The target is FMN reductase (NADH) NtaB from Alphaproteobacteria.

Target sequence: MKTVTPGPGSERSYRDALGRFATGVTVVTTAGPDGPMAITANSFSSLSLDPPLVLWAPAKSSRRYQLFCDTPRFAIHVLADDQLPVALHFARTGHDFAPMDWEVGPDGLPLLRHFAARFDCTRHDVHDGGDHAIVVGRVNDVTIGDADPLVFANGEYGRFSLGL

Starting binder sequence: QTAKEMYDELKALYEKFKSENPELMKTGELEEQENAFVKAYEKENGEVSERQEFFLKFAFEFLKDEDEGDKDYDFDGFEFIFNLFLR

The two are predicted to dock like this:
């Protein structure tokens, strides 16, 4: 058992600790002034059932940060277990939707056609979170796909499997 | 090693690789370029795991987009993938 204080010299141990919490991976989309914009994140969380609220956290260091803080509408896509390439693509670039199967939804919202689940949101609030903002979305609609989610834990990726 | 240190290391390798492989960079397919870049890394650092290879191909595409003047590139994305895959 190992105890560390976060800070210089313990960054790897802190990331290891964070990685013990298994997450999915999301792609958040919105309409930007120069076309659709997307960003990969794994900071998604449920927040409230009534009203139906979710959150995610864009990094302040991201070139896409301000757009995602200011945008009135966005969609959070929980990625399916065969969508690691999509996650990597939108970690690298935000504008290039050409290789994607996507459509323009109501209000101009860019929507990917494949996902494990999709949360179509109106921005509810934005809070300071240190080197990130916390963006809260009010969920207008949710669409549940048939695919199982892409999963990350301990620096590894994979798929959900029952095995208790 | 931090994401910034890894970025700086791979940026240096990328620039050397580009200078040594001008025709491949100009006319080669992306997969061919990526495979050669991974080999260049392995020559200096030893054989890589499948996870490391996957990350190196991602990093190559990131650095290539930056090199080509793509204003859409974002270091946060590099750091996100680094922190997710390379612990």
């Amino acid at each position: 058992m190992k105890t560390v204080t976060p800070g210089p010299g313990s960054e790897r141990s802190y990331r290891d600790a964070l990685g013990r919490f298994a997450t999915g991976v999301t792609v958040v989309t919105t309409a930007g002034p120069d076309g659709p914009m997307a960003i990969t994140a794994n900071s998604f969380s449920s927040l409230s059932l009534d009203p139906p609220l979710v959150l995610w956290a864009p990094a302040k260091s991201s070139r896409r940060y301000q757009l995602f803080c200011d945008t009135p509408r966005f969609a959070i896509h929980v990625l399916a277990d065969d969508q690691l390439p999509v996650a990597l693509h939108f970690a690298r670039t935000g504008h290039d939707f050409a290789p994607m199967d996507w459509e323009v939804g109501p209000d101009g919202l860019p929507l990917l056609r494949h996902f494990a689940a999709r949360f179509d949101c109106t921005r509810h609030d934005v809070h300071d979170g240190g080197d990130h903002a916390i963006v809260v979305g009010r969920v207008n609609d949710v669409t549940i796909g048939d695919a199982d989610p892409l999963v990350f834990a301990n620096g590894e990726y994979g798929r959900f499997s029952l095995g208790l | 090693q931090t994401a910034k240190e890894m970025y700086d290391e791979l940026k240096a390798l990328y620039e050397k690789f580009k200078s040594e492989n001008p025709e491949l960079m100009k006319t080669g397919e992306l997969e061919e370029q990526e495979n050669a870049f991974v080999k260049a890394y392995e020559k200096e650092n030893g054989e890589v795991s499948e996870r490391q290879e996957f990350f190196l191909k991602f990093a190559f595409e990131f650095l290539k987009d930056e090199d080509e003047g793509d204003k859409d590139y974002d270091f946060d994305g590099f750091e996100f993938i680094f922190n997710l895959f390379l612990r």

All structures and binding effects described here are computed predictions, not experimental measurements.

The first candidate carries Ile81→Leu in the binder's helix 5, where isoleucine rests against the target's Leu88 and Ala91. It is a much poorer predicted binder than the starting design, which remains the parent sequence. The variant cannot be placed reliably on the target. Since the two side chains are equal in size, the site probably cares about where they branch.

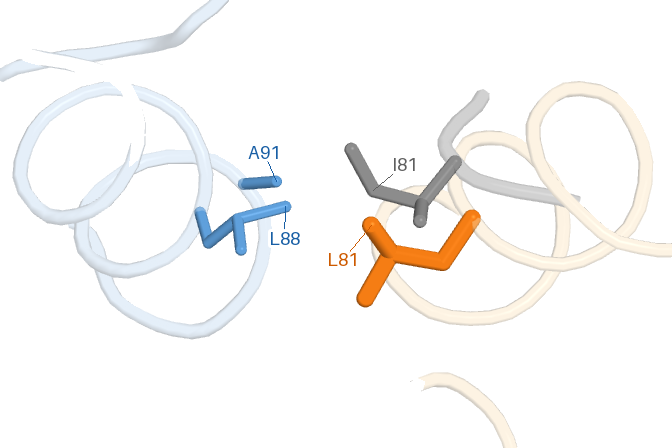
Ile81→Leu beside target Leu88 and Ala91, with the old side chain in gray, the new one in orange and target residues in blue. Only one of the repeated predictions is pictured each time, with dashes for its possible hydrogen bonds; the text follows the consensus of the predictions, so the two can differ.

Gly77→Gln adds a side chain in helix 5, where glycine only grazes target Ala91. This candidate is a better predicted binder and becomes the parent sequence. Gln77 lies against target Ile39 and Ala91 and hydrogen-bonds to the backbone of Thr40. It seems to fill an empty space and anchor its amide there, outweighing weakened contact with target Arg63 and Arg92.

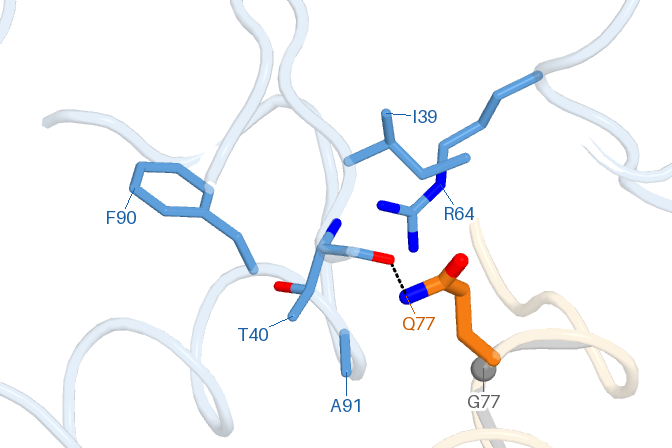
Gly77→Gln among target Ile39, Thr40 and Ala91.

Gln77→Val exchanges that glutamine, with its contacts to target Ile39, Thr40 and Ala91, for a short, branched residue. The result is a much poorer predicted binder, so Gln77 stays. No dependable complex emerges. Valine's side chain cannot make the hydrogen bond and is less suited to a helix, either of which could matter.

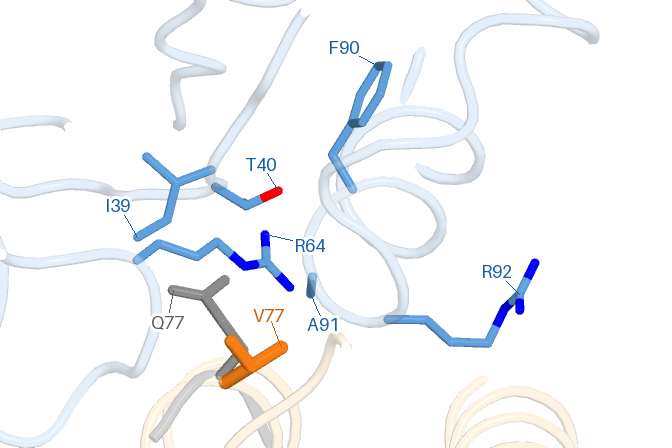
Gln77→Val overlaid on the parent's pose, near target Ile39, Thr40 and Ala91.

Phe80→Leu + Ile81→Phe alters neighbors in helix 5. Phe80 touches target Val25, Thr40, Ala41 and Asn42, while Ile81 touches target Leu88 and Ala91. The candidate is a far poorer predicted binder and is dropped. Leu80 retains target Thr40 and Asn42, and Phe81 spreads across target Thr40, Ala87, Leu88 and Ala91. The ring may be too bulky for position 81, though the pair does not isolate it.

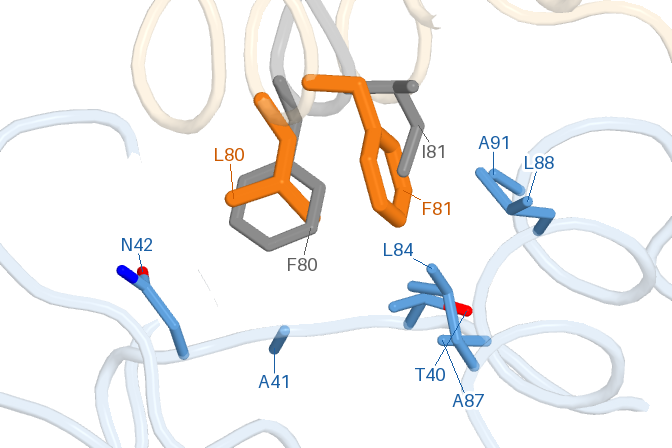
Phe80→Leu + Ile81→Phe with target Thr40, Asn42, Ala87, Leu88 and Ala91.

Asp74→Pro replaces a binder loop residue that hydrogen-bonds to target Ser62 and forms a salt bridge with target Arg64. This gives a much poorer predicted binder, and Asp74 is retained. The variant's placement is uncertain. Proline offers neither polar interaction and also restricts the backbone, so both chemistry and loop shape may suffer.

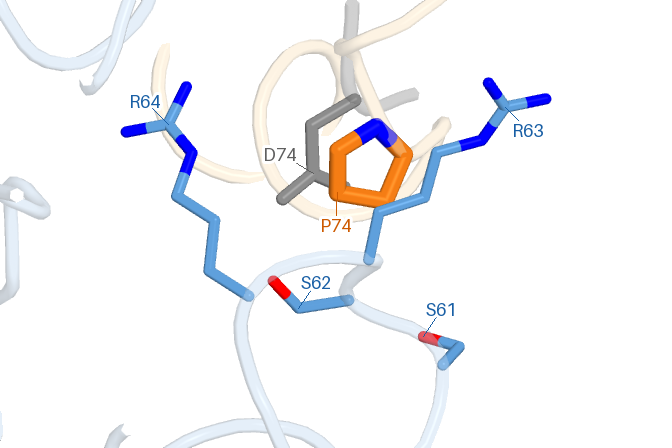
Asp74→Pro overlaid on the parent's pose, beside target Ser61 through Arg64.

In Ile81→Gln + Leu84→Arg, polar side chains replace the binder's isoleucine at target Leu88 and Ala91 and its leucine at target Phe152. The candidate is a far poorer predicted binder, leaving the parent sequence unchanged. It has no trustworthy docked arrangement. Burying an amide and a charge against nonpolar surfaces is probably costly, but their shares cannot be separated.

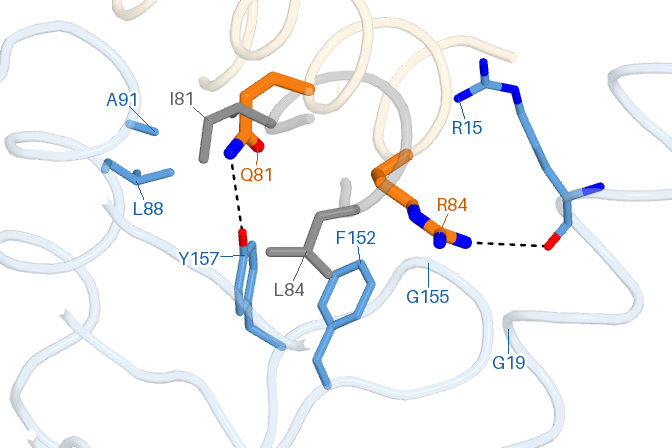
Ile81→Gln + Leu84→Arg near target Leu88, Ala91 and Phe152.

Met25→Phe + Asn83→Tyr changes a helix 2 methionine with no lasting target contact and a helix 5 asparagine that brushes target Arg15. Together they make a much poorer predicted binder, and neither is kept. The complex is no longer predicted with confidence, a loss that such sparse contacts do not explain.

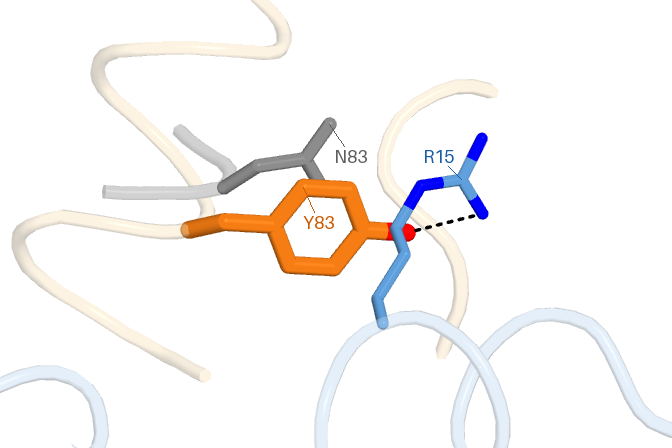
Asn83→Tyr next to target Arg15.

Asp74→Asn keeps the shape but removes the charge of the residue that engages target Ser62 and Arg64. It is a much poorer predicted binder than the parent sequence and is set aside. No reliable binding position is found. Taken with the proline result, this suggests that the negative charge facing target Arg64 is important.

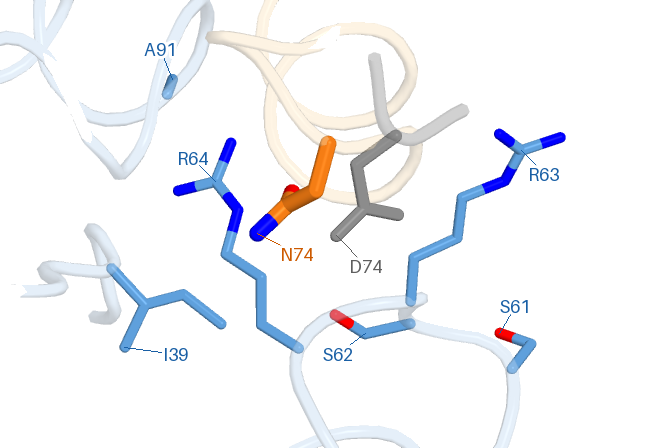
Asp74→Asn overlaid on the parent's pose, near target Ser62, Arg63 and Arg64.

Tyr73→Gln + Leu84→Ser combines replacements at a loop tyrosine that skims target Arg63 and at the leucine against target Phe152. This candidate is a poorer predicted binder and is not carried forward. The backbone of Gln73 hydrogen-bonds to target Arg63, and Ser84 still reaches target Phe152. A small, polar serine probably covers that ring less well, although Gln73 may contribute to the loss.

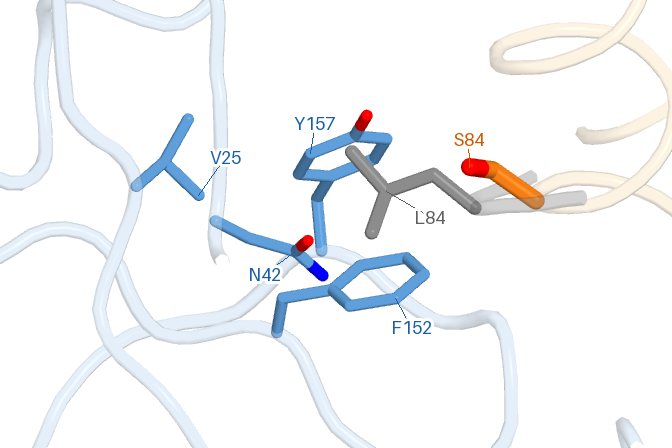
Leu84→Ser among target Val25, Asn42, Phe152 and Tyr157.

Phe54→Ile + Phe80→Leu removes two aromatic rings. Phe54, in helix 4, leans on the target's Leu84 and Leu88, and Phe80 covers target Val25 and Thr40 through Asn42. The pair yields a much better predicted binder and becomes the parent sequence. Ile54 makes only light contact, while Leu80 sits against target Thr40 and Ala41. Elsewhere, binder Asp72 gains a hydrogen bond to target His95, binder Asp76 meets target Ala59, and the backbone of binder Gln1 bonds to target Arg15. Smaller side chains may let the binder settle more comfortably. Neither replacement earns the credit alone, but the result casts further suspicion on Phe81 in the earlier pairing with Leu80.

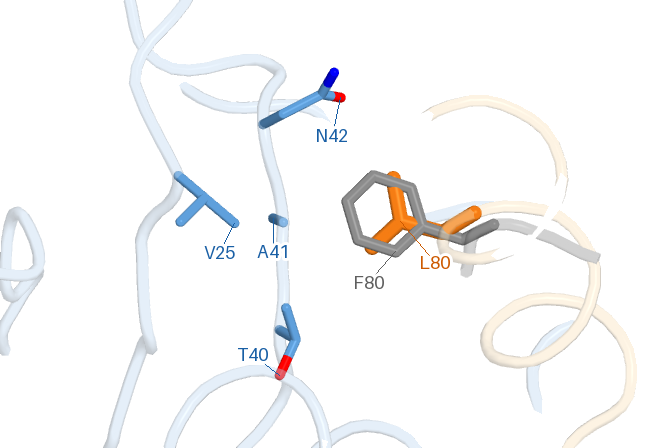
Phe80→Leu beside target Val25, Thr40, Ala41 and Asn42.

Tyr73→Thr + Phe85→Leu changes the tyrosine at the edge of target Arg63 and a helix 5 phenylalanine that contacts target Leu84, Leu88, Phe152 and Tyr157. The candidate is a better predicted binder, and both replacements join the parent sequence. Thr73 remains peripheral, and Leu85 keeps only target Tyr157. Binder Arg51 now also touches that tyrosine, and binder Asp74 hydrogen-bonds to the backbone of target Arg63. Less bulk at one or both positions may help other residues fit.

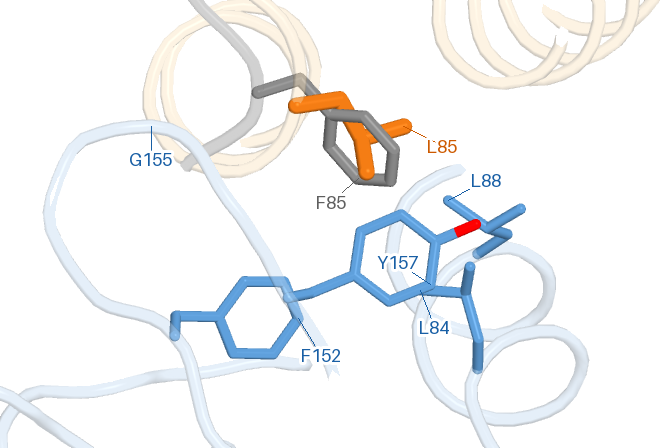
Phe85→Leu among target Leu84, Leu88, Phe152 and Tyr157.

Next comes Arg51→Tyr + Asn83→Thr. Arg51, in helix 4, forms a salt bridge with target Glu156, bonds to the backbone of target Gly155 and touches target Tyr157; Asn83 just reaches target Arg15. This is a far poorer predicted binder and is dropped. Tyr51 contacts target Tyr157 and bonds to its backbone, while binder Leu85 loses that partner and Thr83 stays marginal. The missing salt bridge is a plausible cause, though both candidates that replace Asn83 fare badly.

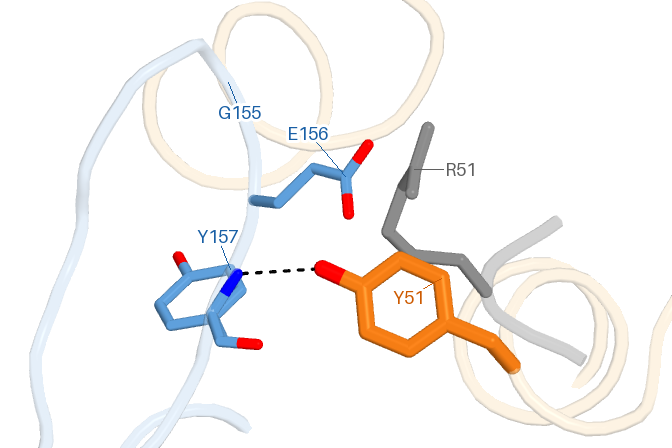
Arg51→Tyr beside target Gly155, Glu156 and Tyr157.

Gln77→His puts a ring where glutamine touches target Ile39 and Ala91 and bonds to the Thr40 backbone. A much poorer predicted binder results, so the parent sequence stands. His77 keeps the nonpolar contacts and adds target Arg64, but it hydrogen-bonds to target Ser62 instead of Thr40, and binder Asp74 loses its own bond to that serine. Glycine, valine and histidine all lack the Thr40 bond, which likely underlies glutamine's advantage.

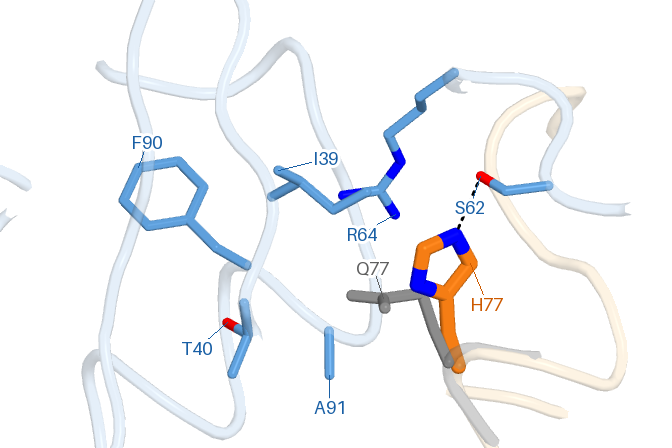
Gln77→His with target Ile39, Thr40, Ser62, Arg64 and Ala91.

Leu84→Lys + Arg87→His replaces the binder's leucine at target Phe152 and its terminal arginine, which lies along target Arg15 and Gly19. The candidate is a much poorer predicted binder and is not kept. Lys84 touches target Asn42 and Phe152, while His87 shifts to hydrogen-bond with target Arg12 and Asp16. A charge beside the aromatic ring may cost more than these bonds return, but either replacement could be responsible.

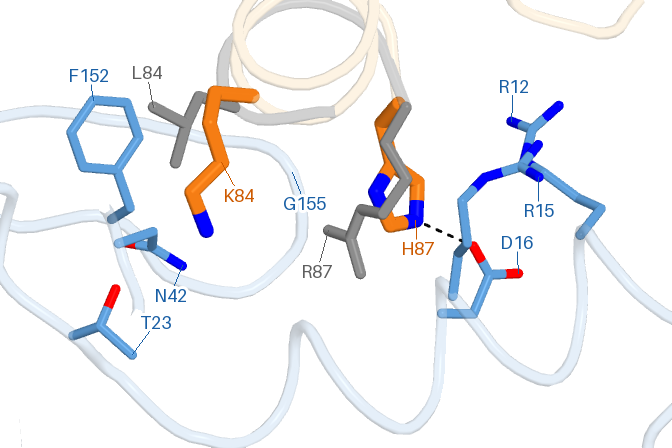
Leu84→Lys + Arg87→His near target Arg12, Asp16, Asn42 and Phe152.

Leu85→Tyr places an aromatic side chain where leucine meets target Tyr157. Compared with the parent sequence it is a far poorer predicted binder, and Leu85 stays. Tyr85 reaches target Leu84, Phe152 and Tyr157, much as phenylalanine does. Both rings touch more of the target than leucine yet belong to less favored designs, suggesting crowding; the hydroxyl may also be costly to bury.

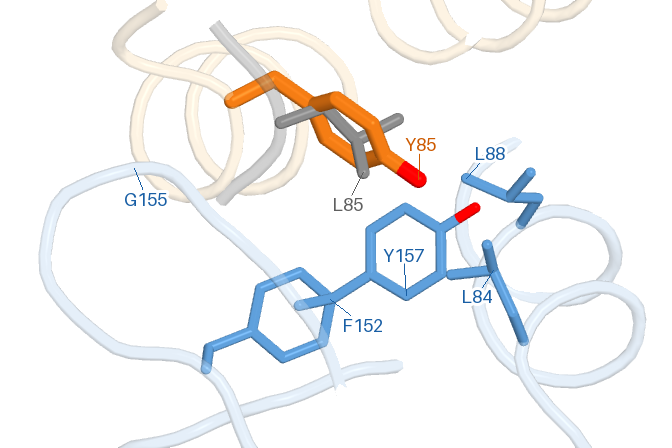
Leu85→Tyr among target Leu84, Leu88, Phe152 and Tyr157.

Leu84→Ala + Leu85→Ala trims the binder leucines that face target Phe152 and Tyr157. This candidate is a much poorer predicted binder and is set aside. Ala84 touches both rings, but Ala85 makes no lasting contact, and binder Arg51 lets go of target Gly155 and Tyr157. Two methyl groups probably supply too little nonpolar surface to hold this end of the helix in place.

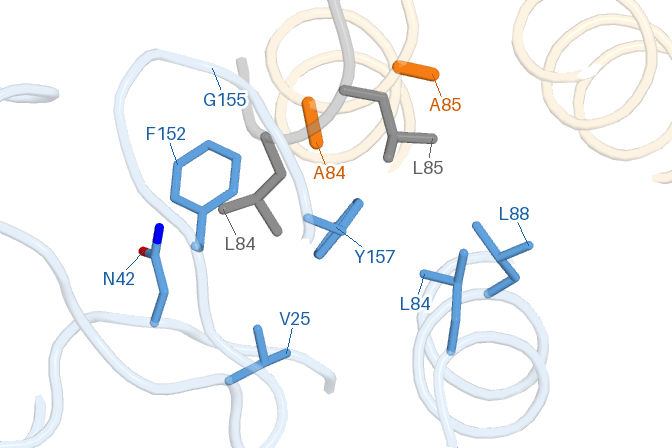
Leu84→Ala + Leu85→Ala near target Phe152, Gly155 and Tyr157.

The best design overall carries Phe54→Ile + Tyr73→Thr + Gly77→Gln + Phe80→Leu + Phe85→Leu. It is a much better predicted binder than the starting design, and its interface is modelled with confidence.

Final binder sequence: QTAKEMYDELKALYEKFKSENPELMKTGELEEQENAFVKAYEKENGEVSERQEIFLKFAFEFLKDEDEGDKDTDFDQFELIFNLLLR

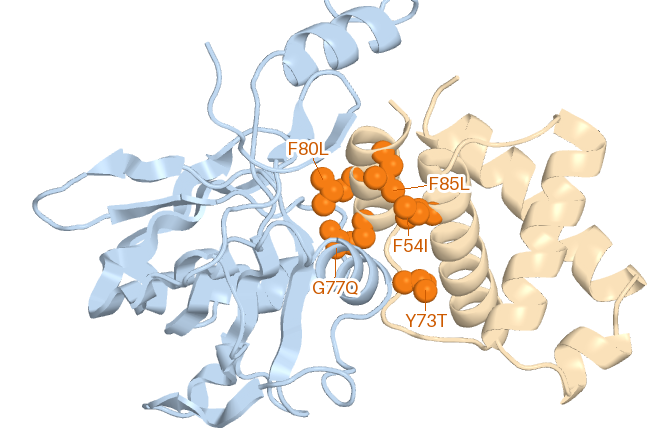
The final complex, with the target in pale blue, the binder in pale orange and side chains that differ from the start as orange spheres.

The predictions favor medium-sized aliphatic side chains along the binder's helix 5: Leu80 against target Thr40 through Asn42, Ile81 against Leu88 and Ala91, Leu84 against Phe152, and Leu85 against Tyr157. In helix 4, Ile54 meets the target's Leu84, and Phe58 covers target Leu88, Ala91 and Arg92. Support for the choices at binder positions 54, 73, 80 and 84 comes only from paired replacements.

Around this core, they favor specific polar partners: glutamine at 77 for the backbone of target Thr40, aspartate at 74 for target Ser62 and Arg64, and probably arginine at 51 for target Glu156. Binder Glu61 and Asp65 pair with target Arg92, and binder Asp72 bonds to target Thr93 through His95, although these positions, like Phe58, are untested.

The predictions disfavor losing the charge at 74, substituting Gln77, changing even the branching at 81, or placing a ring at 85. Designs with polar residues at 84, or alanines at both 84 and 85, also fare worse. On this target, a side chain that fits appears to matter more than one that touches many residues.